Mutating a minibinder against barstar

The binder covers a patch of barstar where a helix bearing acidic and hydrophobic side chains lies beside a strand and nearby loops. This target, from Cyanophyceae, belongs to the family of inhibitors of the ribonuclease barnase.

Target sequence: MNNILATLQGDREPGIYTITGDLALDELIAACEERHFKLFVIEGDRIASKSDFLRESSQVMNFPDYFGANWDGFEECLTDLEWLPANGYVVLYLHPEHFATAQPDDWAVLISILRSAVEQWKDTESPLFVFLQPHPSSSIEFEKL

Starting binder, 78 residues: SEEARRRFIDFILEELRKEIEEEGVSLEEVREVLEEAFEEGRISEEEAERQIENPDELRFKLNAYLVLIRRLLEERSQ

Predicted structure:
């Protein structure tokens, strides 16, 4: 938990990280409120497909009515977020292994989009952080916090 | 204040009523875990009071609170 908060304070650059310890969600909510960050929590327990992910993420991030439910539309909305202005954005993706295991090719596309979005937001004053919390037995690996 | 805390909890329960019922959990049980979270300082009363004065803004945060509620319920059953 302390590594996550330090990352939001600037100790690490924006990026995609794997959370390996206990996550105190109430502390993350409070930290985002204090910093005027928007926190998006994606519950991956029932996300096992591209269509599941696009539906859930569009609801979580309040994508506008013109959202086309496809990867191009997801990338366009994720790099826009004008309807949710903030000092920064945090995506917390819980149990991502279900999607990653069920549809690895679409999972790779998602990861590519997330990396591109992180880089695009670096050119602004509002960083994007992505935290993945897989089950401890999962093989999903990004820089660990 | 006690009134702002009650209004915050009532708002959360009403907005997430369908999701809570789909979980198979009573609204009363969810109220109990939220009350406990306030008493333990896990949810700031000052912040909740500020948020309830801006309900349109609070609606954008309902997803995070739903996930928090699920975690609080899991903690209770352990």
């Amino acid at each position: 938990m302390n590594n996550i908060l330090a990352t939001l304070q600037g100790d690490r650059e924006p990026g995609i990280y794997t959370i390996t310890g206990d996550l105190a969600l109430d502390e993350l909510i409070a930290a985002c409120e204090e910093r005027h960050f928007k926190l998006f929590v994606i519950e991956g327990d029932r996300i096992a497909s591209k269509s599941d992910f696009l539906r859930e993420s569009s609801q979580v991030m309040n994508f506008p009515d013109y959202f086309g439910a496809n990867w191009d539309g997801f990338e366009e909305c994720l790099t826009d977020l004008e309807w949710l202005p903030a000092n920064g954005y945090v995506v917390l993706y819980l149990h991502p292994e279900h999607f990653a295991t069920a549809q690895p090719d679409d999972w790779a596309v998602l990861i590519s989009i997330l990396r591109s979005a992180v880089e695009q937001w670096k050119d602004t004053e509002s960083p994007l952080f992505v935290f993945l919390q897989p089950h401890p037995s999962s093989s999903i690996e990004f820089e660990k916090l | 204040s006690e009134e702002a805390r009650r209004r915050f909890i009532d708002f959360i329960l009403e907005e997430l009523r369908k999701e809570i019922e789909e979980e198979g959990v009573s609204l009363e049980e969810v109220r109990e875990v939220l009350e406990e979270a306030f008493e333990e300082g896990r949810i700031s009363e000052e912040e909740a009071e500020r948020q309830i004065e801006n309900p349109d803004e609070l609606r954008f945060k309902l997803n995070a609170y739903l996930v928090l509620i699920r975690r609080l319920l899991e903690e209770r059953s352990q």

All structures and binding outcomes here are predictions, and none has been checked by experiment. Each step makes one mutation in the template, meaning the best binder so far, and is judged against it.

1. Binder Arg42, in a loop, rests against target Asp26 and forms a salt bridge with it. Does Arg42Glu make this a weaker binder? Yes, it is predicted to be far weaker. No reliable bound structure emerges, but attraction to Asp26 has probably become repulsion.

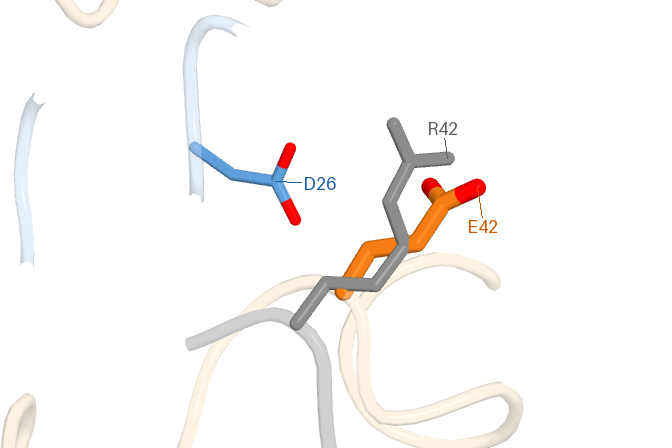
Arg42Glu beside target Asp26, with the old side chain gray, the new one orange and the target residue blue. These views use one predicted model apiece and draw its polar contacts as dashes; the text counts only contacts that most of the models share.

2. Binder Asn63, in helix 4, hydrogen-bonds to the backbone of target Val41 and touches target Val60. With Asn63Ala, would the complex be more or less stable? Less stable, by prediction. The binder's placement becomes uncertain, so it is only an inference that alanine is too small to cover Val60.

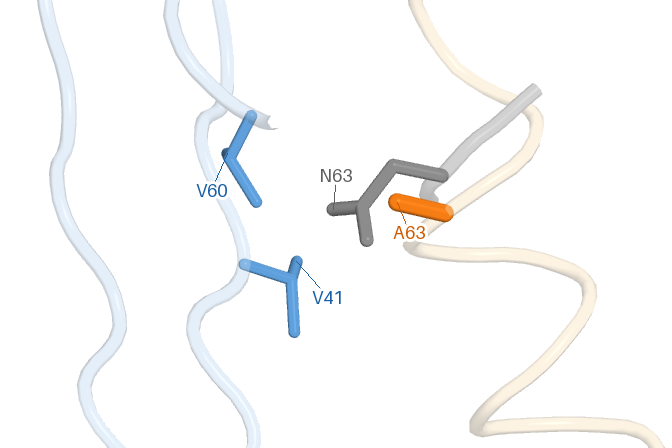
Asn63Ala with target Val41 and Val60.

3. Binder Glu57, in helix 4, grazes target Lys38. Is Glu57Tyr affinity-enhancing, affinity-reducing or affinity-neutral? It is computed to be affinity-reducing. A bulky ring may fit poorly here, though there is no dependable model of its contacts.

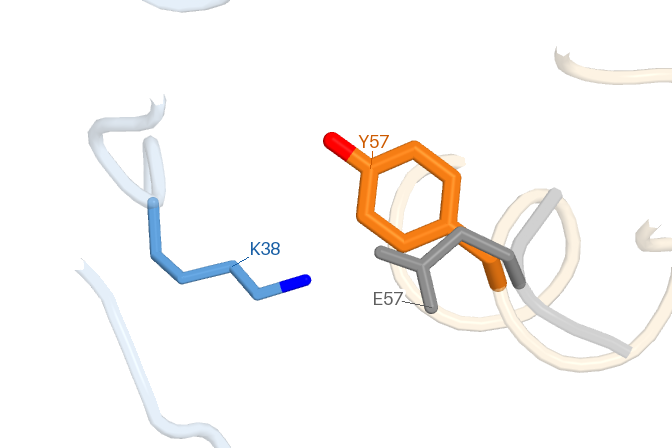
Glu57Tyr with target Lys38.

4. Does Glu57Asp, shortening the side chain that brushes target Lys38, weaken binding? No, predicted binding is about unchanged. Aspartate forms a salt bridge with Lys38, while binder Val67 loses contact with target Glu43, so gain and loss may cancel.

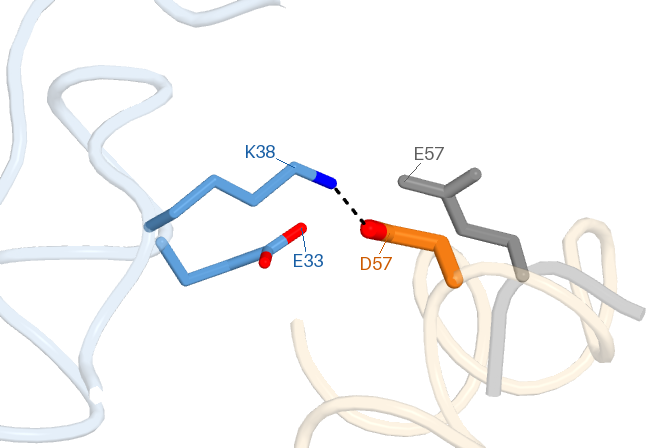
Glu57Asp with target Glu33 and Lys38.

5. If Glu57Met replaced that same glutamate near target Lys38, would the complex be more or less stable? It is expected to be less stable. The bound arrangement is too uncertain to show what methionine touches or why it fares worse.

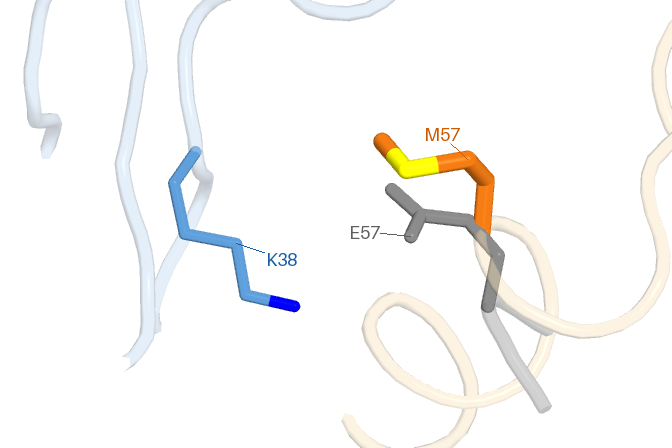
Glu57Met with target Lys38.

6. Binder Phe60, in helix 4, lies against the target's loop residues Asn62 and Leu84. Does Phe60Thr enhance affinity, reduce it or leave it alone? It greatly enhances predicted affinity and enters the template. Threonine keeps the Leu84 contact and hydrogen-bonds to target Lys38. A small side chain with both a methyl and a hydroxyl probably suits this partly polar spot better than a ring.

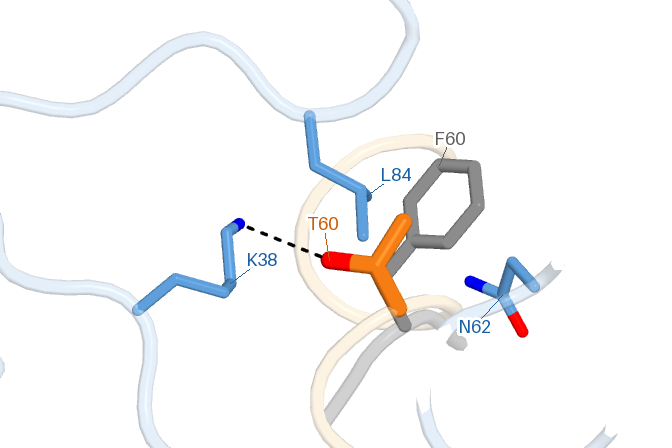
Phe60Thr with target Lys38, Asn62 and Leu84.

7. Binder Gln51, in helix 3, only just reaches target Glu33. Does Gln51Asn make a weaker binder? No, a stronger one is predicted, and the mutation is carried forward. Asparagine also makes only marginal contact with Glu33 in this model, so the contacts do not explain the gain.

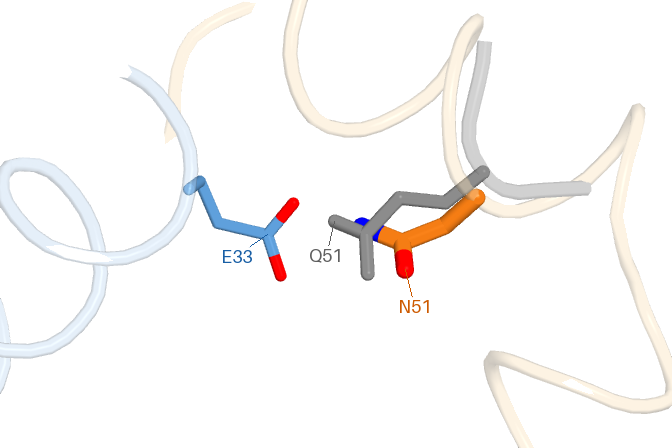
Gln51Asn with target Glu33.

8. In this template, binder Asn63 leans on target Val60. Would Asn63Phe make the complex more or less stable? It is modelled as about equally stable. The ring touches target Gln59 as well as Val60. That gain may be offset as binder Val67 parts from target Glu43 and binder Arg71 from target Leu25.

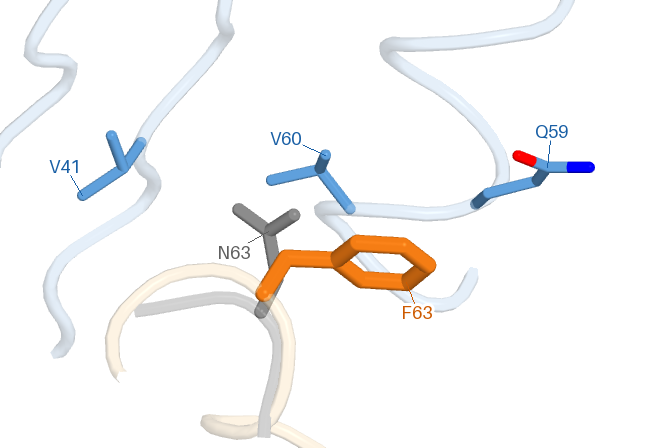
Asn63Phe with target Val41, Gln59 and Val60.

9. Binder Arg50, in helix 3, forms a salt bridge with target Glu33. Is Arg50Tyr affinity-enhancing, affinity-reducing or affinity-neutral? Affinity-neutral, by prediction. Tyrosine gives up the bridge and merely skims target His36, suggesting that this bridge contributes little.

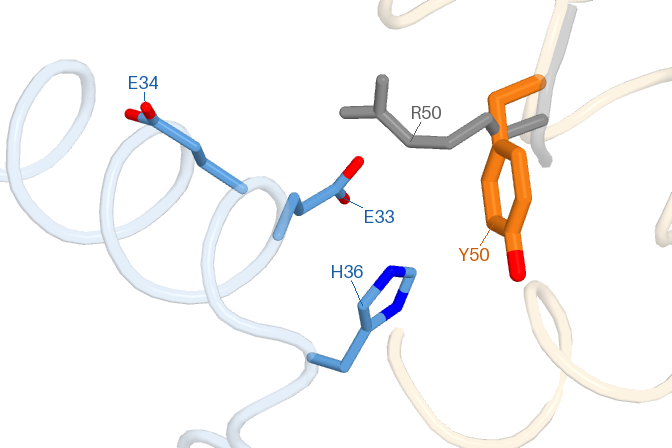
Arg50Tyr with target Glu33, Glu34 and His36.

10. Binder Leu68, in helix 4, sits against target Asp26 and Ile29. Does Leu68Ile weaken binding? Yes, predicted binding is far weaker. Isoleucine trades Ile29 for target Leu25, binder Arg42 loses its bridge to Asp26, and binder Thr60 loses its hydrogen bond to target Lys38. New contacts, including a salt bridge from binder Glu22 to target Arg46, do not compensate. Branching nearer the backbone may shift how the whole binder sits.

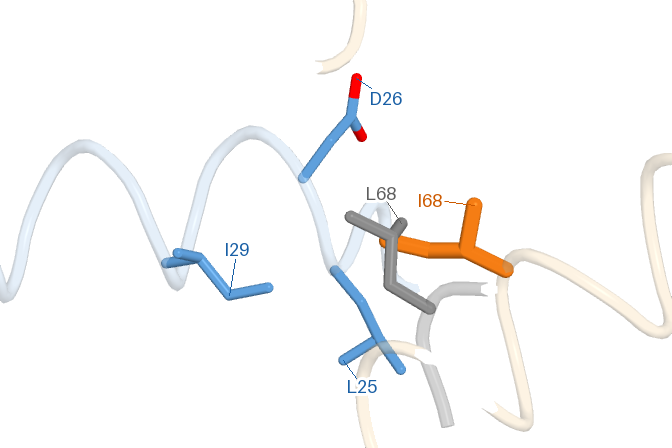
Leu68Ile with target Leu25, Asp26 and Ile29.

11. If Arg50Leu removed the arginine paired with target Glu33, would the complex be more or less stable? About equally stable, as computed. Leucine hardly reaches Glu33, which again suggests that this salt bridge is dispensable.

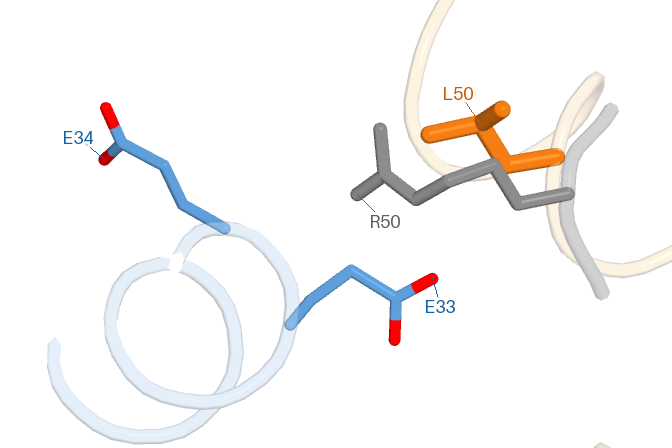
Arg50Leu with target Glu33 and Glu34.

12. Binder Ala64, in helix 4, nestles against target Ile29. Does Ala64Arg raise affinity, lower it or neither? It lowers predicted affinity. Arginine keeps Ile29, reaches target Leu39 and bridges to target Glu33. However, binder Lys61 loses its packing against Glu33 and binder Thr60 its hydrogen bond to target Lys38, so the long side chain probably crowds its neighbours.

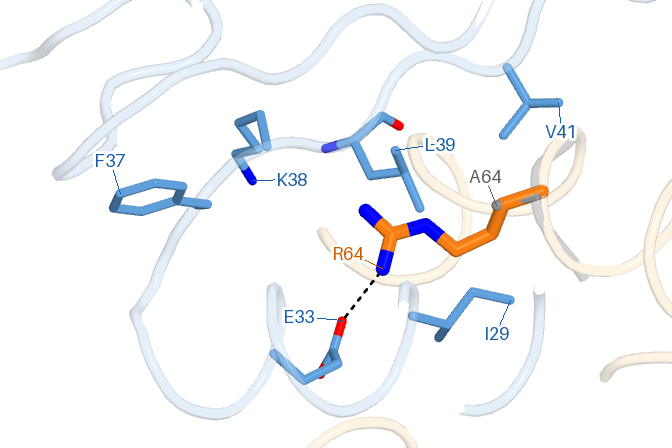
Ala64Arg with target Ile29, Glu33, Phe37, Lys38, Leu39 and Val41.

13. Does Arg42Asp, replacing the loop arginine that bridges to target Asp26, make a weaker binder? Yes, a far weaker one is predicted. The new aspartate still touches Asp26, bringing two negative charges together. Repulsion in place of a salt bridge would account for both acids tried here.

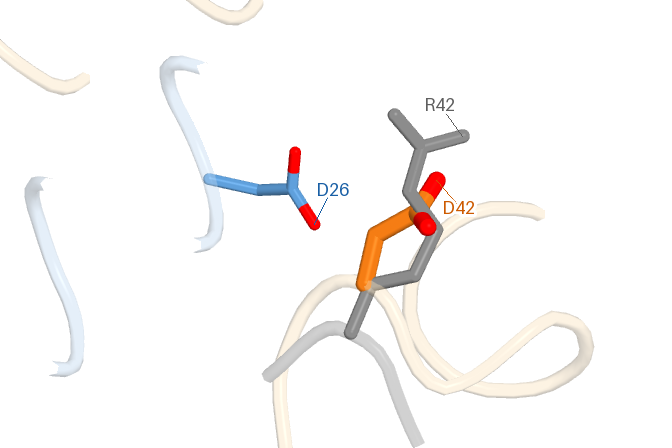
Arg42Asp with target Asp26.

14. Binder Glu47, in helix 3, lies against target Glu33. With Glu47Gln, would the complex be more or less stable? Far more stable, by prediction, and the mutation joins the template. Glutamine hydrogen-bonds to Glu33 and touches target Ala30. The neutral amide likely helps by removing repulsion between two acids while offering a hydrogen-bond donor of similar size.

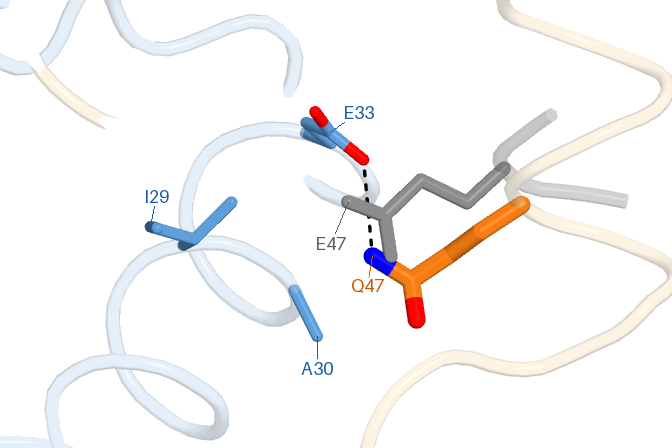
Glu47Gln with target Ile29, Ala30 and Glu33.

15. Binder Asn63 now touches target Val60 and again hydrogen-bonds to the backbone of target Val41. Is Asn63Pro affinity-enhancing, affinity-reducing or affinity-neutral? It is computed to be affinity-neutral. Proline keeps Val60 but loses the hydrogen bond, and contacts from binder Glu57 to target Lys38 and binder Ala64 to target Ile29 also lapse. Since proline usually strains a helix too, this tolerance is hard to explain, though covering Val60 may be enough.

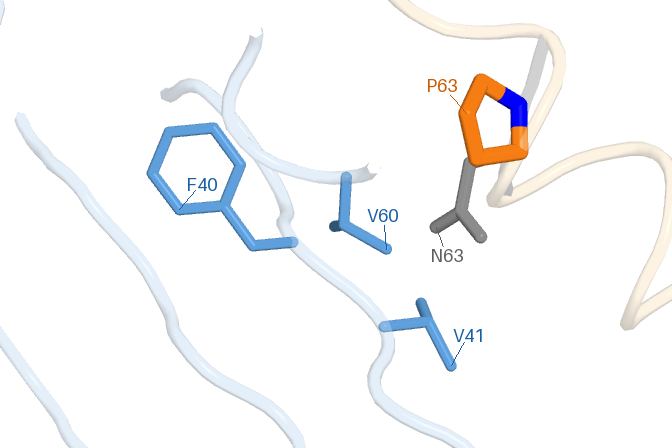
Asn63Pro with target Phe40, Val41 and Val60.

16. Binder Tyr65, in helix 4, covers target Ile29 and hydrogen-bonds to target Glu33. Does Tyr65Val weaken binding? Yes, modelled binding is far weaker. Valine makes no consistent contact with the target, and binder Gln47 loses target Ala30. Valine is probably too short to replace the ring, and it has no hydroxyl to offer Glu33.

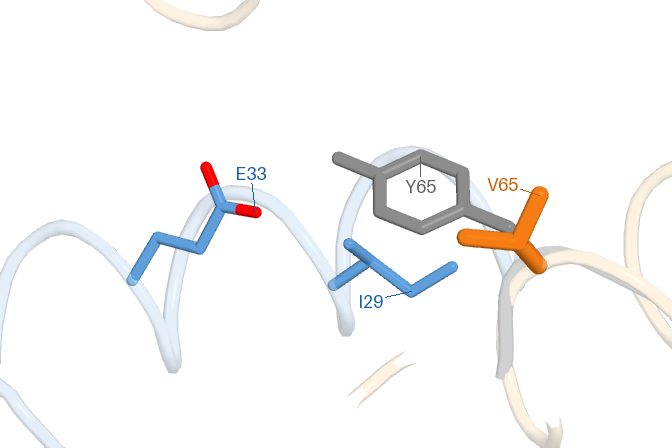
Tyr65Val with target Ile29 and Glu33.

17. Binder Val67, in helix 4, sits among target Leu25, Val41 and Glu43. Would Val67Leu leave the complex more or less stable? It is expected to be less stable. Leucine keeps Leu25 and Val41 but loses Glu43, as does the salt bridge from binder Arg70, while binder Asn63 leaves target Val60. The extra bulk may push this part of the helix away.

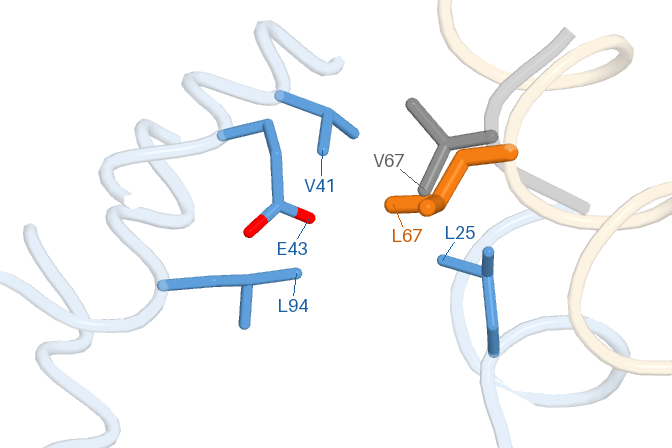
Val67Leu with target Leu25, Val41, Glu43 and Leu94.

18. In this template, binder Glu57 forms a salt bridge with target Lys38. Does Glu57Leu enhance affinity, reduce it or neither? Neither, as predicted affinity stays about level. Leucine only brushes Lys38, so the bridge seems optional, and loss of charge alone is unlikely to explain the earlier tyrosine and methionine results.

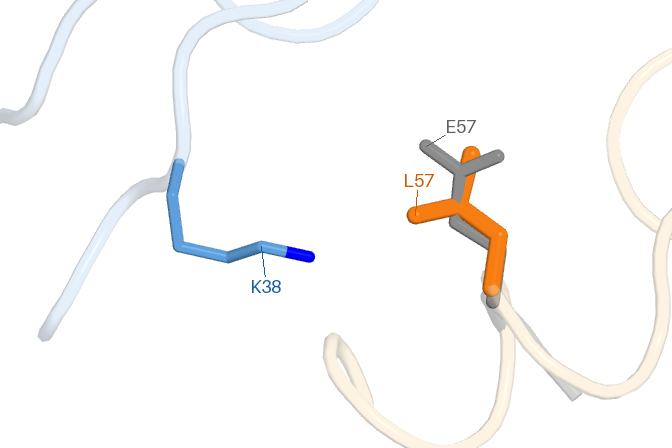
Glu57Leu with target Lys38.

The best design is Gln51Asn/Phe60Thr/Glu47Gln. It is predicted to bind far better than the starting binder, and its interface is modelled with confidence.

Final sequence: SEEARRRFIDFILEELRKEIEEEGVSLEEVREVLEEAFEEGRISEEQAERNIENPDELRTKLNAYLVLIRRLLEERSQ

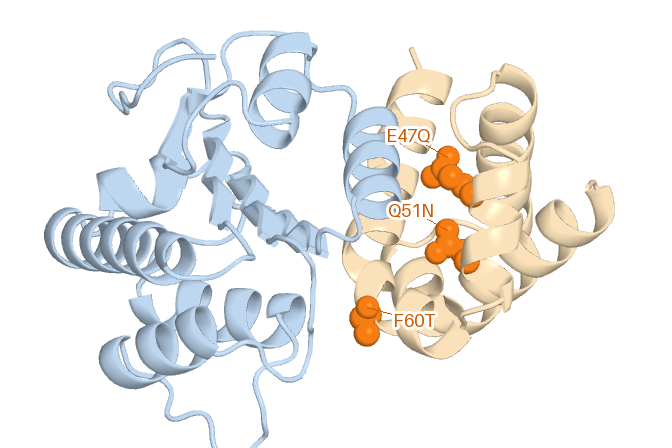
The final complex, with the target pale blue, the binder pale orange and the side chains that differ from the start as orange spheres.

The predictions favour a binder that meets the target's acidic helix with positive charges and hydrogen-bond donors. Binder Arg42 pairs with target Asp26, while binder Gln47, Asn51, Lys61 and Tyr65 all engage target Glu33 in the final model. Acids at binder positions 42 and 47 are best avoided. Beside target Lys38 and Leu84, small, polar threonine is preferred to phenylalanine at binder position 60.

The predictions also favour a close fit of binder helix 4 over target Leu25, Ile29 and Val41, with small Ala64, aromatic Tyr65, compact Val67 and Leu68 on the binder's side. They disfavour added bulk at 64 or 67, a short side chain at 65 and branching near the backbone at 68. Binder positions 50, 57 and 63 are more forgiving, although tyrosine or methionine at 57 and alanine at 63 reduce predicted binding.